# Mutations at the interface of a minibinder and a Methylophaga HEPN domain protein

## The starting complex

The starting design is an 89-residue minibinder that lays two helices against a largely helical face of its target, the MAE-28990/MAE-18760-like HEPN domain-containing protein from Methylophaga. All structures and outcomes described here are computed predictions, and none comes from an experiment.

Target sequence: MKGHNYIEASIHAILSFQMLEEVLKICIGLSYEIIQLSVPKPVKFRFQEKDINNLPLGSLISKYKDISSKPEQADEIKKITKWRNFIAHNAFRHEFLSRTGKSPFDKHSPEDIGKVLTETTRLISCLAEEIKELQQILKSLKGNKA

Starting binder sequence: DEEDEDEDEDEDEEEEEEIEERREFAMMIIRFLERLFPMFREILEDFEDDDDSDNDEFYRKRLKTLLEMAKEFRKELERWLEELAEEAQ

Predicted complex (target, then binder):
Amino acid sequence: MKGHNYIEASIHAILSFQMLEEVLKICIGLSYEIIQLSVPKPVKFRFQEKDINNLPLGSLISKYKDISSKPEQADEIKKITKWRNFIAHNAFRHEFLSRTGKSPFDKHSPEDIGKVLTETTRLISCLAEEIKELQQILKSLKGNKA
Amino acid sequence: DEEDEDEDEDEDEEEEEEIEERREFAMMIIRFLERLFPMFREILEDFEDDDDSDNDEFYRKRLKTLLEMAKEFRKELERWLEELAEEAQ
Repeated sequence: MKGHNYIEASIHAILSFQMLEEVLKICIGLSYEIIQLSVPKPVKFRFQEKDINNLPLGSLISKYKDISSKPEQADEIKKITKWRNFIAHNAFRHEFLSRTGKSPFDKHSPEDIGKVLTETTRLISCLAEEIKELQQILKSLKGNKA
Repeated sequence: DEEDEDEDEDEDEEEEEEIEERREFAMMIIRFLERLFPMFREILEDFEDDDDSDNDEFYRKRLKTLLEMAKEFRKELERWLEELAEEAQ
């Protein structure tokens, strides 16, 4: 046990998933801009923020996987986000069922949620480094087109 | 006589270990967030310096949201560490 009760661990994990969502949006946006600048005429690709802005996390992961040079990382993100749905349902279900004395986490331990949080934070760090790489690529492409 | 049975000492020892594990986990996440702060700020600074495209506001909004989330997450963990310190008494 990582020293969390289930509720605290669930809150922390959900916060980390919200951070993951924002980082994914940035990665996708930068990747789309790189594509937009790289597509040979007469083909056009136009990045619009509305294409990303309000997408749910599952859709963001799908788009990231389509454009990522790191398909194994996209699969890791997909795997970890299955936990988001489980955690979100159990946090709500735990509140709802607390009066019956049933444990909403009988199938999974607080230690399992701690591992999810650790892995999610690691993935956020990986994506942040990818953002720095994508920024450099984008800067290079813009300089070359001058 | 003065020493408790093994079961009583085991319960106290397990509680102390659990508190220390919770503290170590919180500290791990805080260290992670401390590494992310300068990284996100550097990324944000690059967007502010670089470009007049319509998309700059999209990135700035996301990065400012990330910095705010990281700050609030750290505050939450610090409150939790304070509670753990009171339990350790």

Binder helix 1 presents a row of hydrophobic side chains, from Phe25 to Phe47, to a surface that includes target Leu117, Ile124 and Ile131. Binder helix 2 runs in the opposite direction, with Tyr59 against target Ile26 and Leu30, Leu66 against target Met19, and Trp80 against target His12. Binder Glu42, Asp46 and Arg62 form salt bridges with target Lys132, Lys139 and Glu22, respectively.

All mutations are in the binder. Each design is made from, and compared with, the best sequence up to that point, called the parent sequence.

## Helix 2 opposite target Met19

With Ala70Lys in helix 2, predicted affinity decreases sharply. The alanine only grazes target Met19, and the lysine finds no lasting partner. A long, charged side chain is probably hard to accommodate beside this hydrophobic patch, and the mutation is dropped.

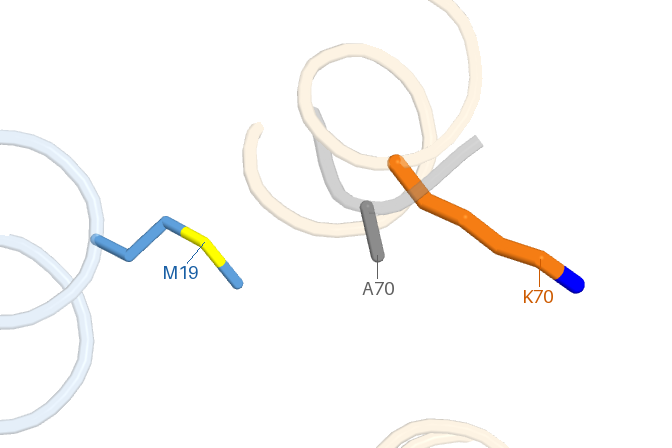
Ala70Lys beside target Met19, with the old side chain in gray, the new one in orange and the target in blue. Throughout, dashed lines are the polar contacts of just the one model drawn; the text goes by what most predictions agree on, which may be fewer bonds.

The design combining Leu66Gln and Phe73Val, both in helix 2, is expected to be a much weaker binder. In the parent sequence, Leu66 rests on target Met19, Glu22 and Val23, while Phe73 covers target His12 and Leu15. The mutant cannot be placed reliably on the target and is discarded. Lost hydrophobic packing is a plausible cause, although this pair alone cannot show which mutation is responsible.

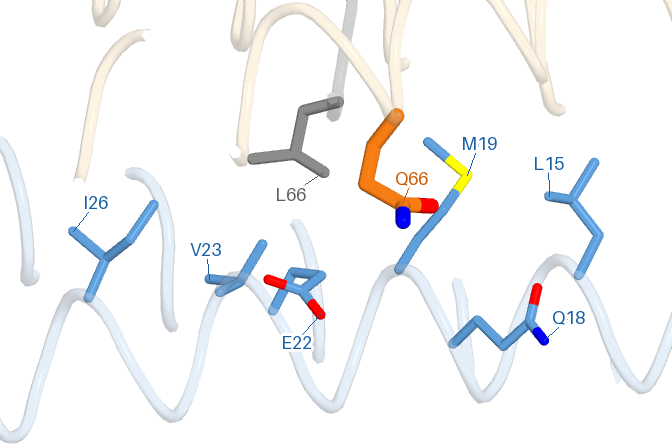
Leu66Gln among target residues including Met19, Glu22 and Val23.

## The end of helix 1 and the adjoining loop

Computed binding goes down steeply with Glu42Arg and Phe47His, so neither is kept. Binder Glu42 pairs with target Lys132, whereas arginine brings a like charge and holds no contact. Binder Phe47 lies against target Leu30 and Gln135, and histidine exchanges that packing for a hydrogen bond to target Glu33. The new bond apparently cannot offset the combined losses.

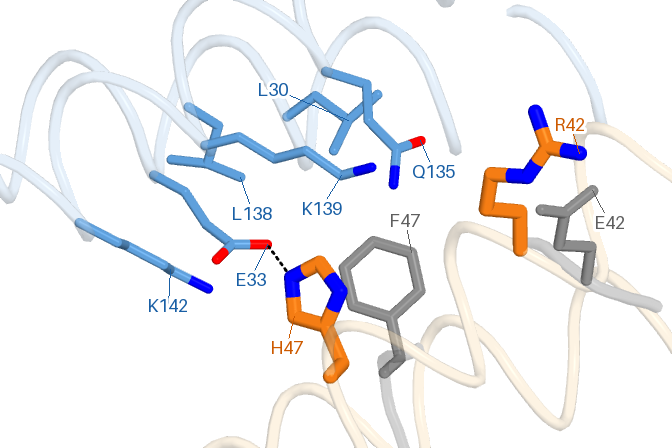
Phe47His and Glu42Arg with target Leu30, Glu33 and Gln135, the old binder superimposed on the new pose.

Met39Leu leaves predicted affinity about the same and is not adopted. Methionine contacts target Ala128 and Glu129, while leucine contacts target Ala128 and Lys132. Either nonpolar side chain seems able to cover the small alanine.

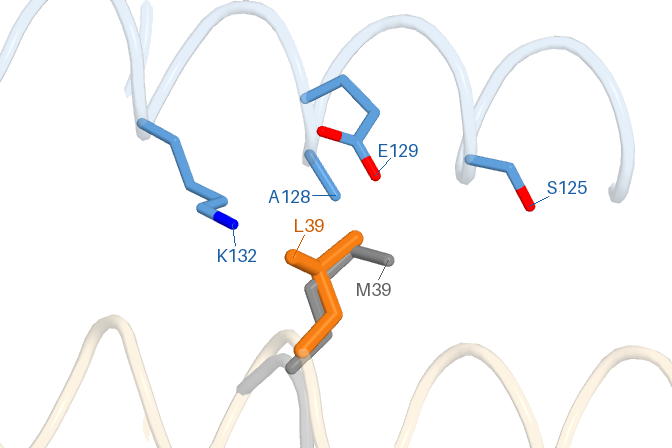
Met39Leu opposite target Ser125, Ala128, Glu129 and Lys132.

In the loop, Asp50Gln makes no appreciable difference to computed binding. The aspartate has no stable partner, and glutamine only brushes target Lys139 and Lys142, suggesting a peripheral position. The starting design remains the parent sequence.

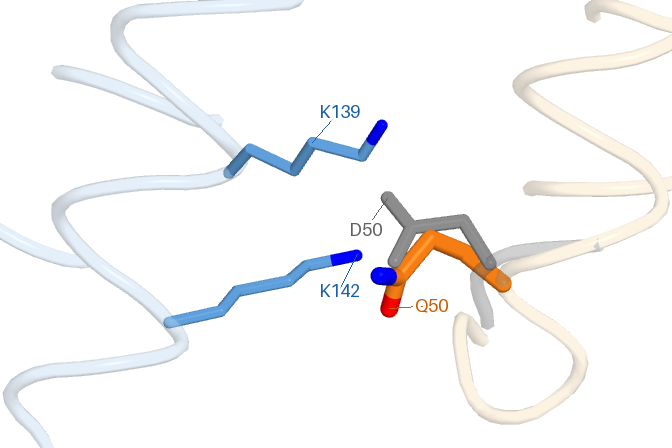
Asp50Gln near target Lys139 and Lys142.

## The start of helix 2

Tyr59Asn produces a large decrease in predicted affinity. The tyrosine lies across target Ile26, Gly29, Leu30 and Glu33, and hydrogen-bonds to Glu33 and to the backbone of Gly29 and Leu30. Asparagine is probably too short to reproduce either the packing or the bonds. No dependable binding arrangement emerges for the mutant, and tyrosine stays.

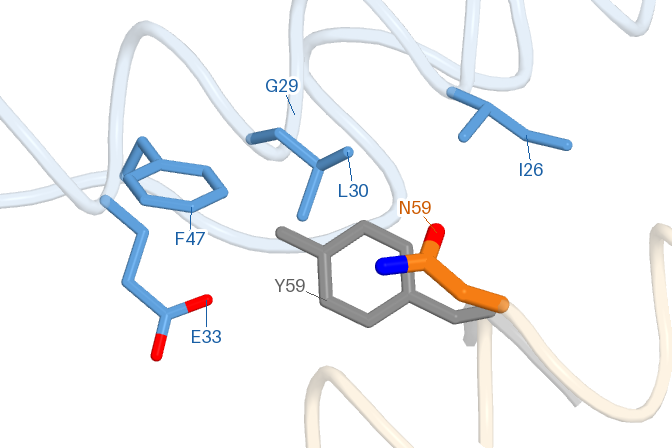
Tyr59Asn with target Ile26, Gly29, Leu30 and Glu33.

When Tyr59Gln is paired with Phe25Ala in helix 1, computed binding goes far down. The design removes both the tyrosine and the ring that covers target Gly114 and Leu117, and its position on the target is uncertain. Both rings sit over target glycines, where the absence of a side chain may leave room for close aromatic packing. Their contributions cannot be separated here, and the pair is dropped.

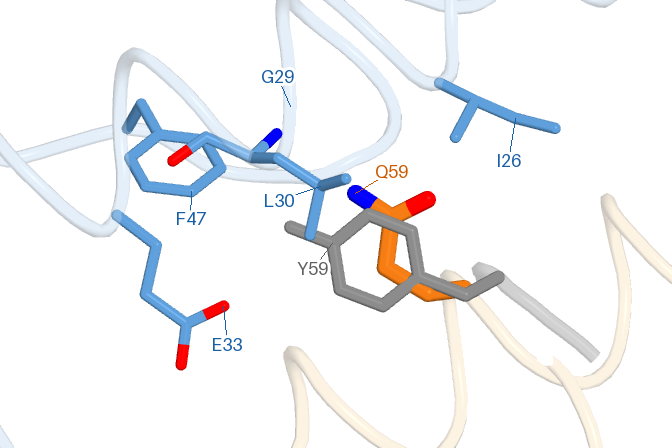
Tyr59Gln with target Ile26, Gly29, Leu30 and Glu33.

## Along the target's N-terminal helix

The design carrying Arg22Tyr in helix 1 is expected to be a stronger binder. Arginine makes only glancing contact with target His4 and Glu8. Tyrosine settles against target Asn5, Tyr6, Ala9 and Pro110 and hydrogen-bonds to the Tyr6 backbone. Nearby, binder Trp80 gains a hydrogen bond to target Asn5. The ring likely helps by filling a site between two segments of the target that arginine leaves largely unused. This design becomes the parent sequence.

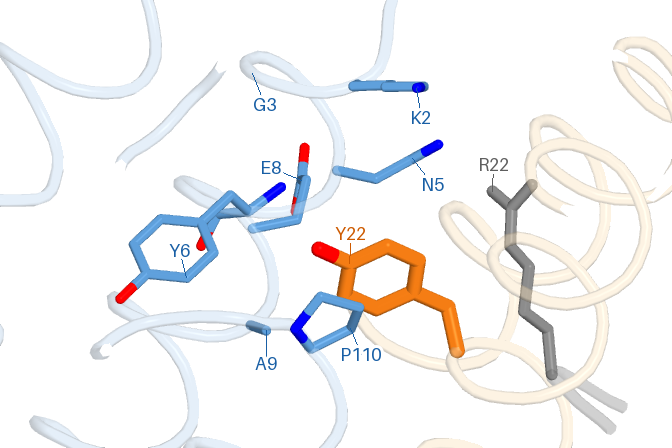
Arg22Tyr among target Asn5, Tyr6, Glu8, Ala9 and Pro110.

Predicted affinity holds level with Arg79His and Glu83Asp, late in helix 2. Binder Arg79 lightly touches target Glu8, while binder Glu83 hydrogen-bonds to target His4 but sits near the like charge of that same Glu8. Neither replacement keeps a contact, so the lost bond and the relieved repulsion may cancel, or both may be minor. Neither mutation is retained.

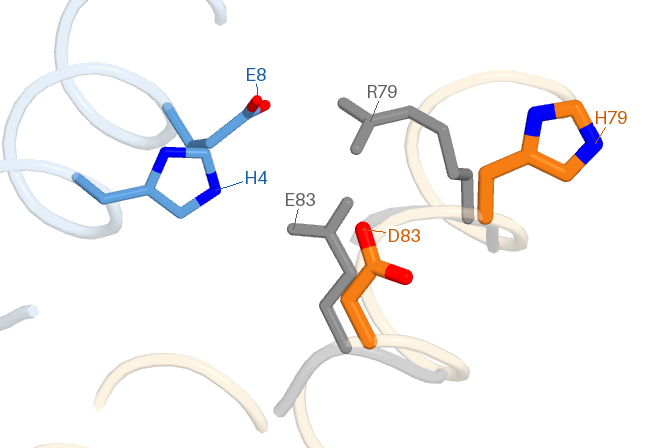
Glu83Asp and Arg79His near target His4 and Glu8.

With Leu33Gln in helix 1 and Phe73Val in helix 2, predicted affinity increases. Binder Leu33 packs against target Met19, and binder Phe73 against target His12, Leu15 and Met19, whereas their replacements only skim this surface. These local contacts do not explain the gain. Helix 1 may sit more favorably, since binder Phe32 trades target Ile124 for Leu117 and Thr118, and binder Met28 moves from target Leu117 to Gly114.

Neither mutation can be credited alone, and both join Arg22Tyr in the parent sequence. Because valine is accepted here, Leu66Gln becomes the likelier cause of the earlier loss with Phe73Val, though the surrounding sequences differ.

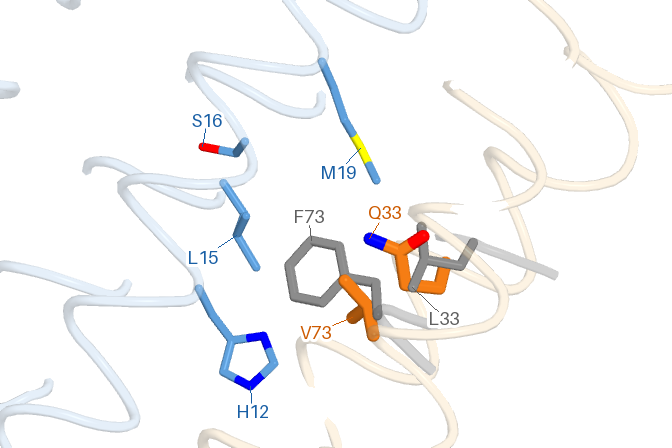
Phe73Val and Leu33Gln facing target His12, Leu15, Ser16 and Met19.

Tyr22Ile together with Met69Ser sends computed binding down sharply. At binder position 22, isoleucine retains only the contact with target Asn5, giving up Tyr6, Ala9 and Pro110. In helix 2, serine fails to reach target Gln18 and Met19, which methionine covers. Either smaller side chain could account for the loss, and the parent sequence stands.

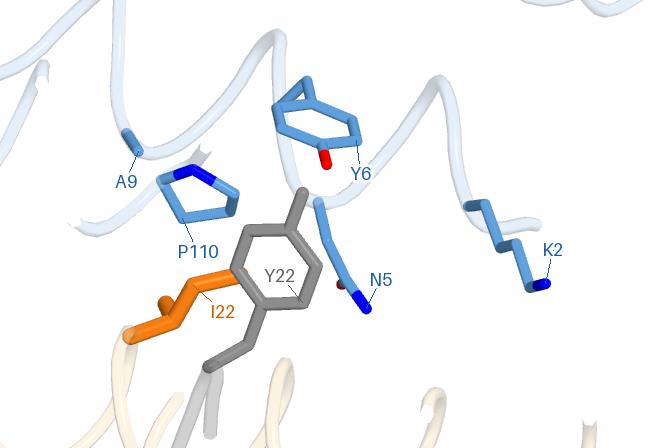
Tyr22Ile with target Asn5, Tyr6, Ala9 and Pro110.

The Glu76Arg design is expected to bind about as well as the parent sequence. The glutamate, in helix 2, has no persistent contact, while arginine forms a salt bridge with target Glu8 and leans on target Ile11. Competition from water may limit the value of this charge pair. The mutation is not carried forward.

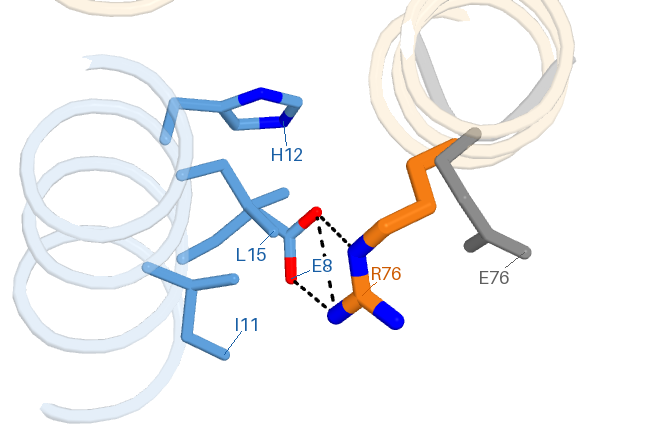
Glu76Arg beside target Glu8, Ile11, His12 and Leu15.

Near the end of helix 2, Trp80Lys and Glu87Ser leave predicted affinity essentially unchanged and are set aside. The tryptophan covers target Asn5, Glu8, Ala9 and His12, and both original residues hydrogen-bond to Asn5. Lysine instead forms a salt bridge with target Glu8, and serine has no steady partner. Binder Tyr22 also loses target Asn5 and Tyr6, but new hydrogen bonds from binder Glu18 and Glu21 to the target's N-terminal end may help compensate.

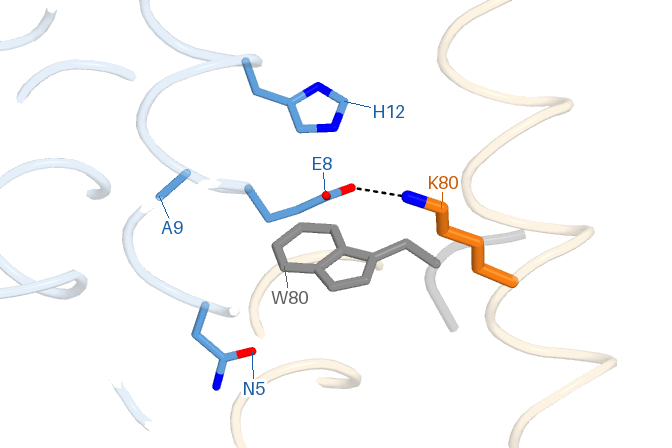
Trp80Lys opposite target Asn5, Glu8, Ala9 and His12.

## The polar edges of the interface

Computed binding stays about the same with Asp54Glu and Leu84Asn, at opposite ends of helix 2. The original residues make faint contact with target Glu49 and Asn5, respectively, and both contacts disappear. Binder Tyr22 again loses its hydrogen bond to target Tyr6, suggesting that this bond is dispensable. The pair is not kept.

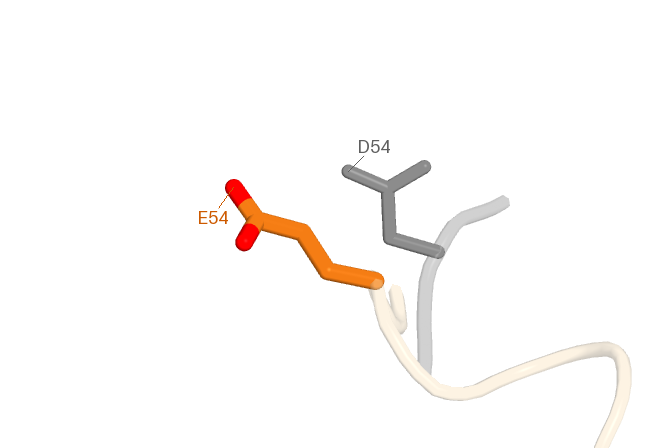
Asp54Glu, with no target residue near enough to be drawn.

Asp54Glu alone has no clear effect on predicted affinity. The longer side chain keeps the negative charge and loses only a marginal contact with target Glu49, which evidently contributes little. The parent sequence keeps its aspartate.

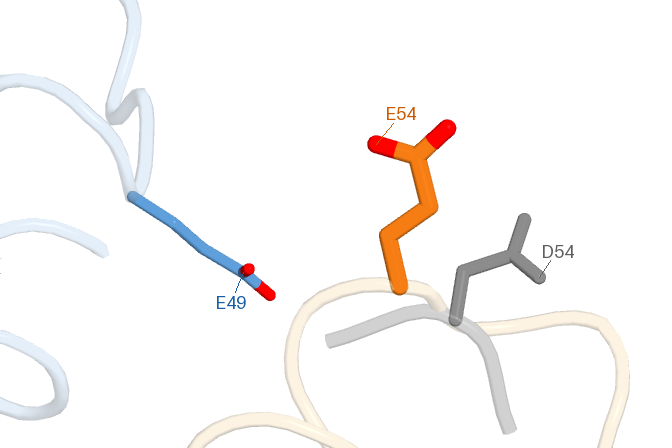
Asp54Glu near target Glu49.

With Thr65Lys in helix 2, the design is expected to be neither a stronger nor a weaker binder. Threonine scarcely reaches target Glu22 in the parent sequence, while lysine lies against it and forms a salt bridge. Binder Arg62 already pairs with this glutamate, so a second positive charge may add little. Threonine is retained.

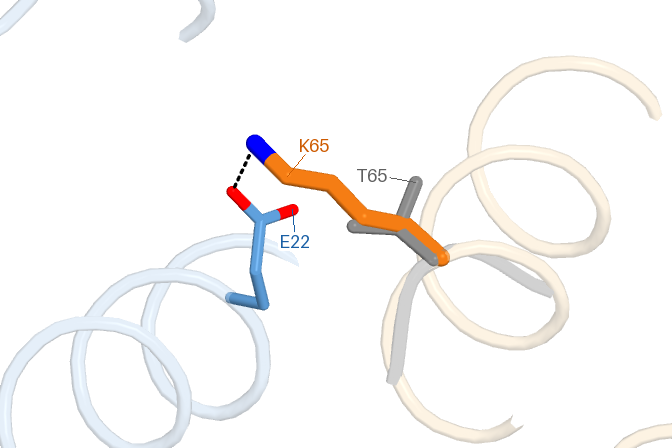
Thr65Lys beside target Glu22.

Asp46Gly, at the end of helix 1, leaves computed binding much as it is. In the parent sequence, the aspartate only grazes target Gln135 and Lys139. Glycine hydrogen-bonds to that lysine through its backbone, and binder Ile43 regains a backbone hydrogen bond to target Gln135. The acidic side chain appears unnecessary, but its removal offers no advantage and is not adopted.

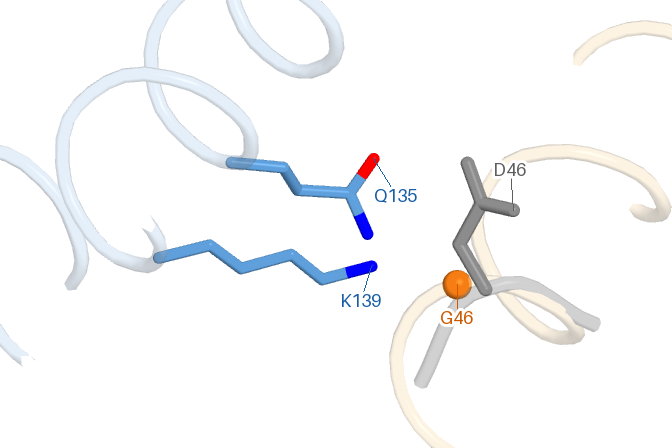
Asp46Gly near target Gln135 and Lys139.

Combining Arg35Glu in helix 1 with Asp54Glu gives about the same predicted affinity. Binder Arg35 has only a slight contact with target Ser125, and neither new glutamate engages the target. The charge reversal is probably tolerated because it lies outside the main contact surface. Neither mutation is kept.

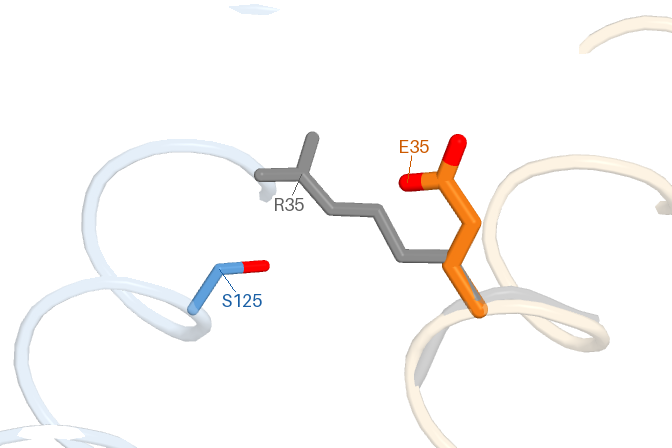
Arg35Glu near target Ser125.

## The interface as a whole

The best design carries Arg22Tyr, Leu33Gln and Phe73Val. It is expected to be a much stronger binder than the starting design, and its interface is predicted with confidence.

Final binder sequence: DEEDEDEDEDEDEEEEEEIEEYREFAMMIIRFQERLFPMFREILEDFEDDDDSDNDEFYRKRLKTLLEMAKEVRKELERWLEELAEEAQ

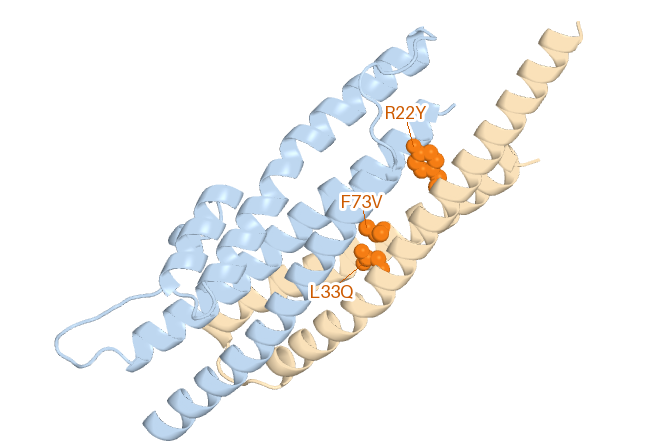
The final complex, with the target in pale blue, the binder in pale orange and the side chains that differ from the start as orange spheres.

The predictions favor a binder with aromatic anchors at both ends of a hydrophobic strip. The clearest evidence is for tyrosine at binder position 22, beside target Ala9 and Pro110, and at binder position 59, over target Ile26, Gly29 and Leu30. They also favor keeping the large nonpolar side chains of binder Phe25, Phe47, Leu66 and Met69, and the salt bridge from binder Glu42 to target Lys132, although each of these is tested only within a pair of mutations. Bulk is not preferred everywhere: near target Leu15 and Met19, binder Gln33 and Val73 together are favored over leucine and phenylalanine, and binder position 70 favors alanine over lysine.

Binder position 39 accepts methionine or leucine, and peripheral positions such as 35, 46, 50 and 54 tolerate the changes tried. Extra salt bridges from binder positions 65 and 76 bring no predicted gain. The changes to avoid, according to the predictions, are replacing binder Tyr59 with a smaller polar residue, placing a long charged side chain at position 70, and stripping nonpolar packing from the other anchoring positions.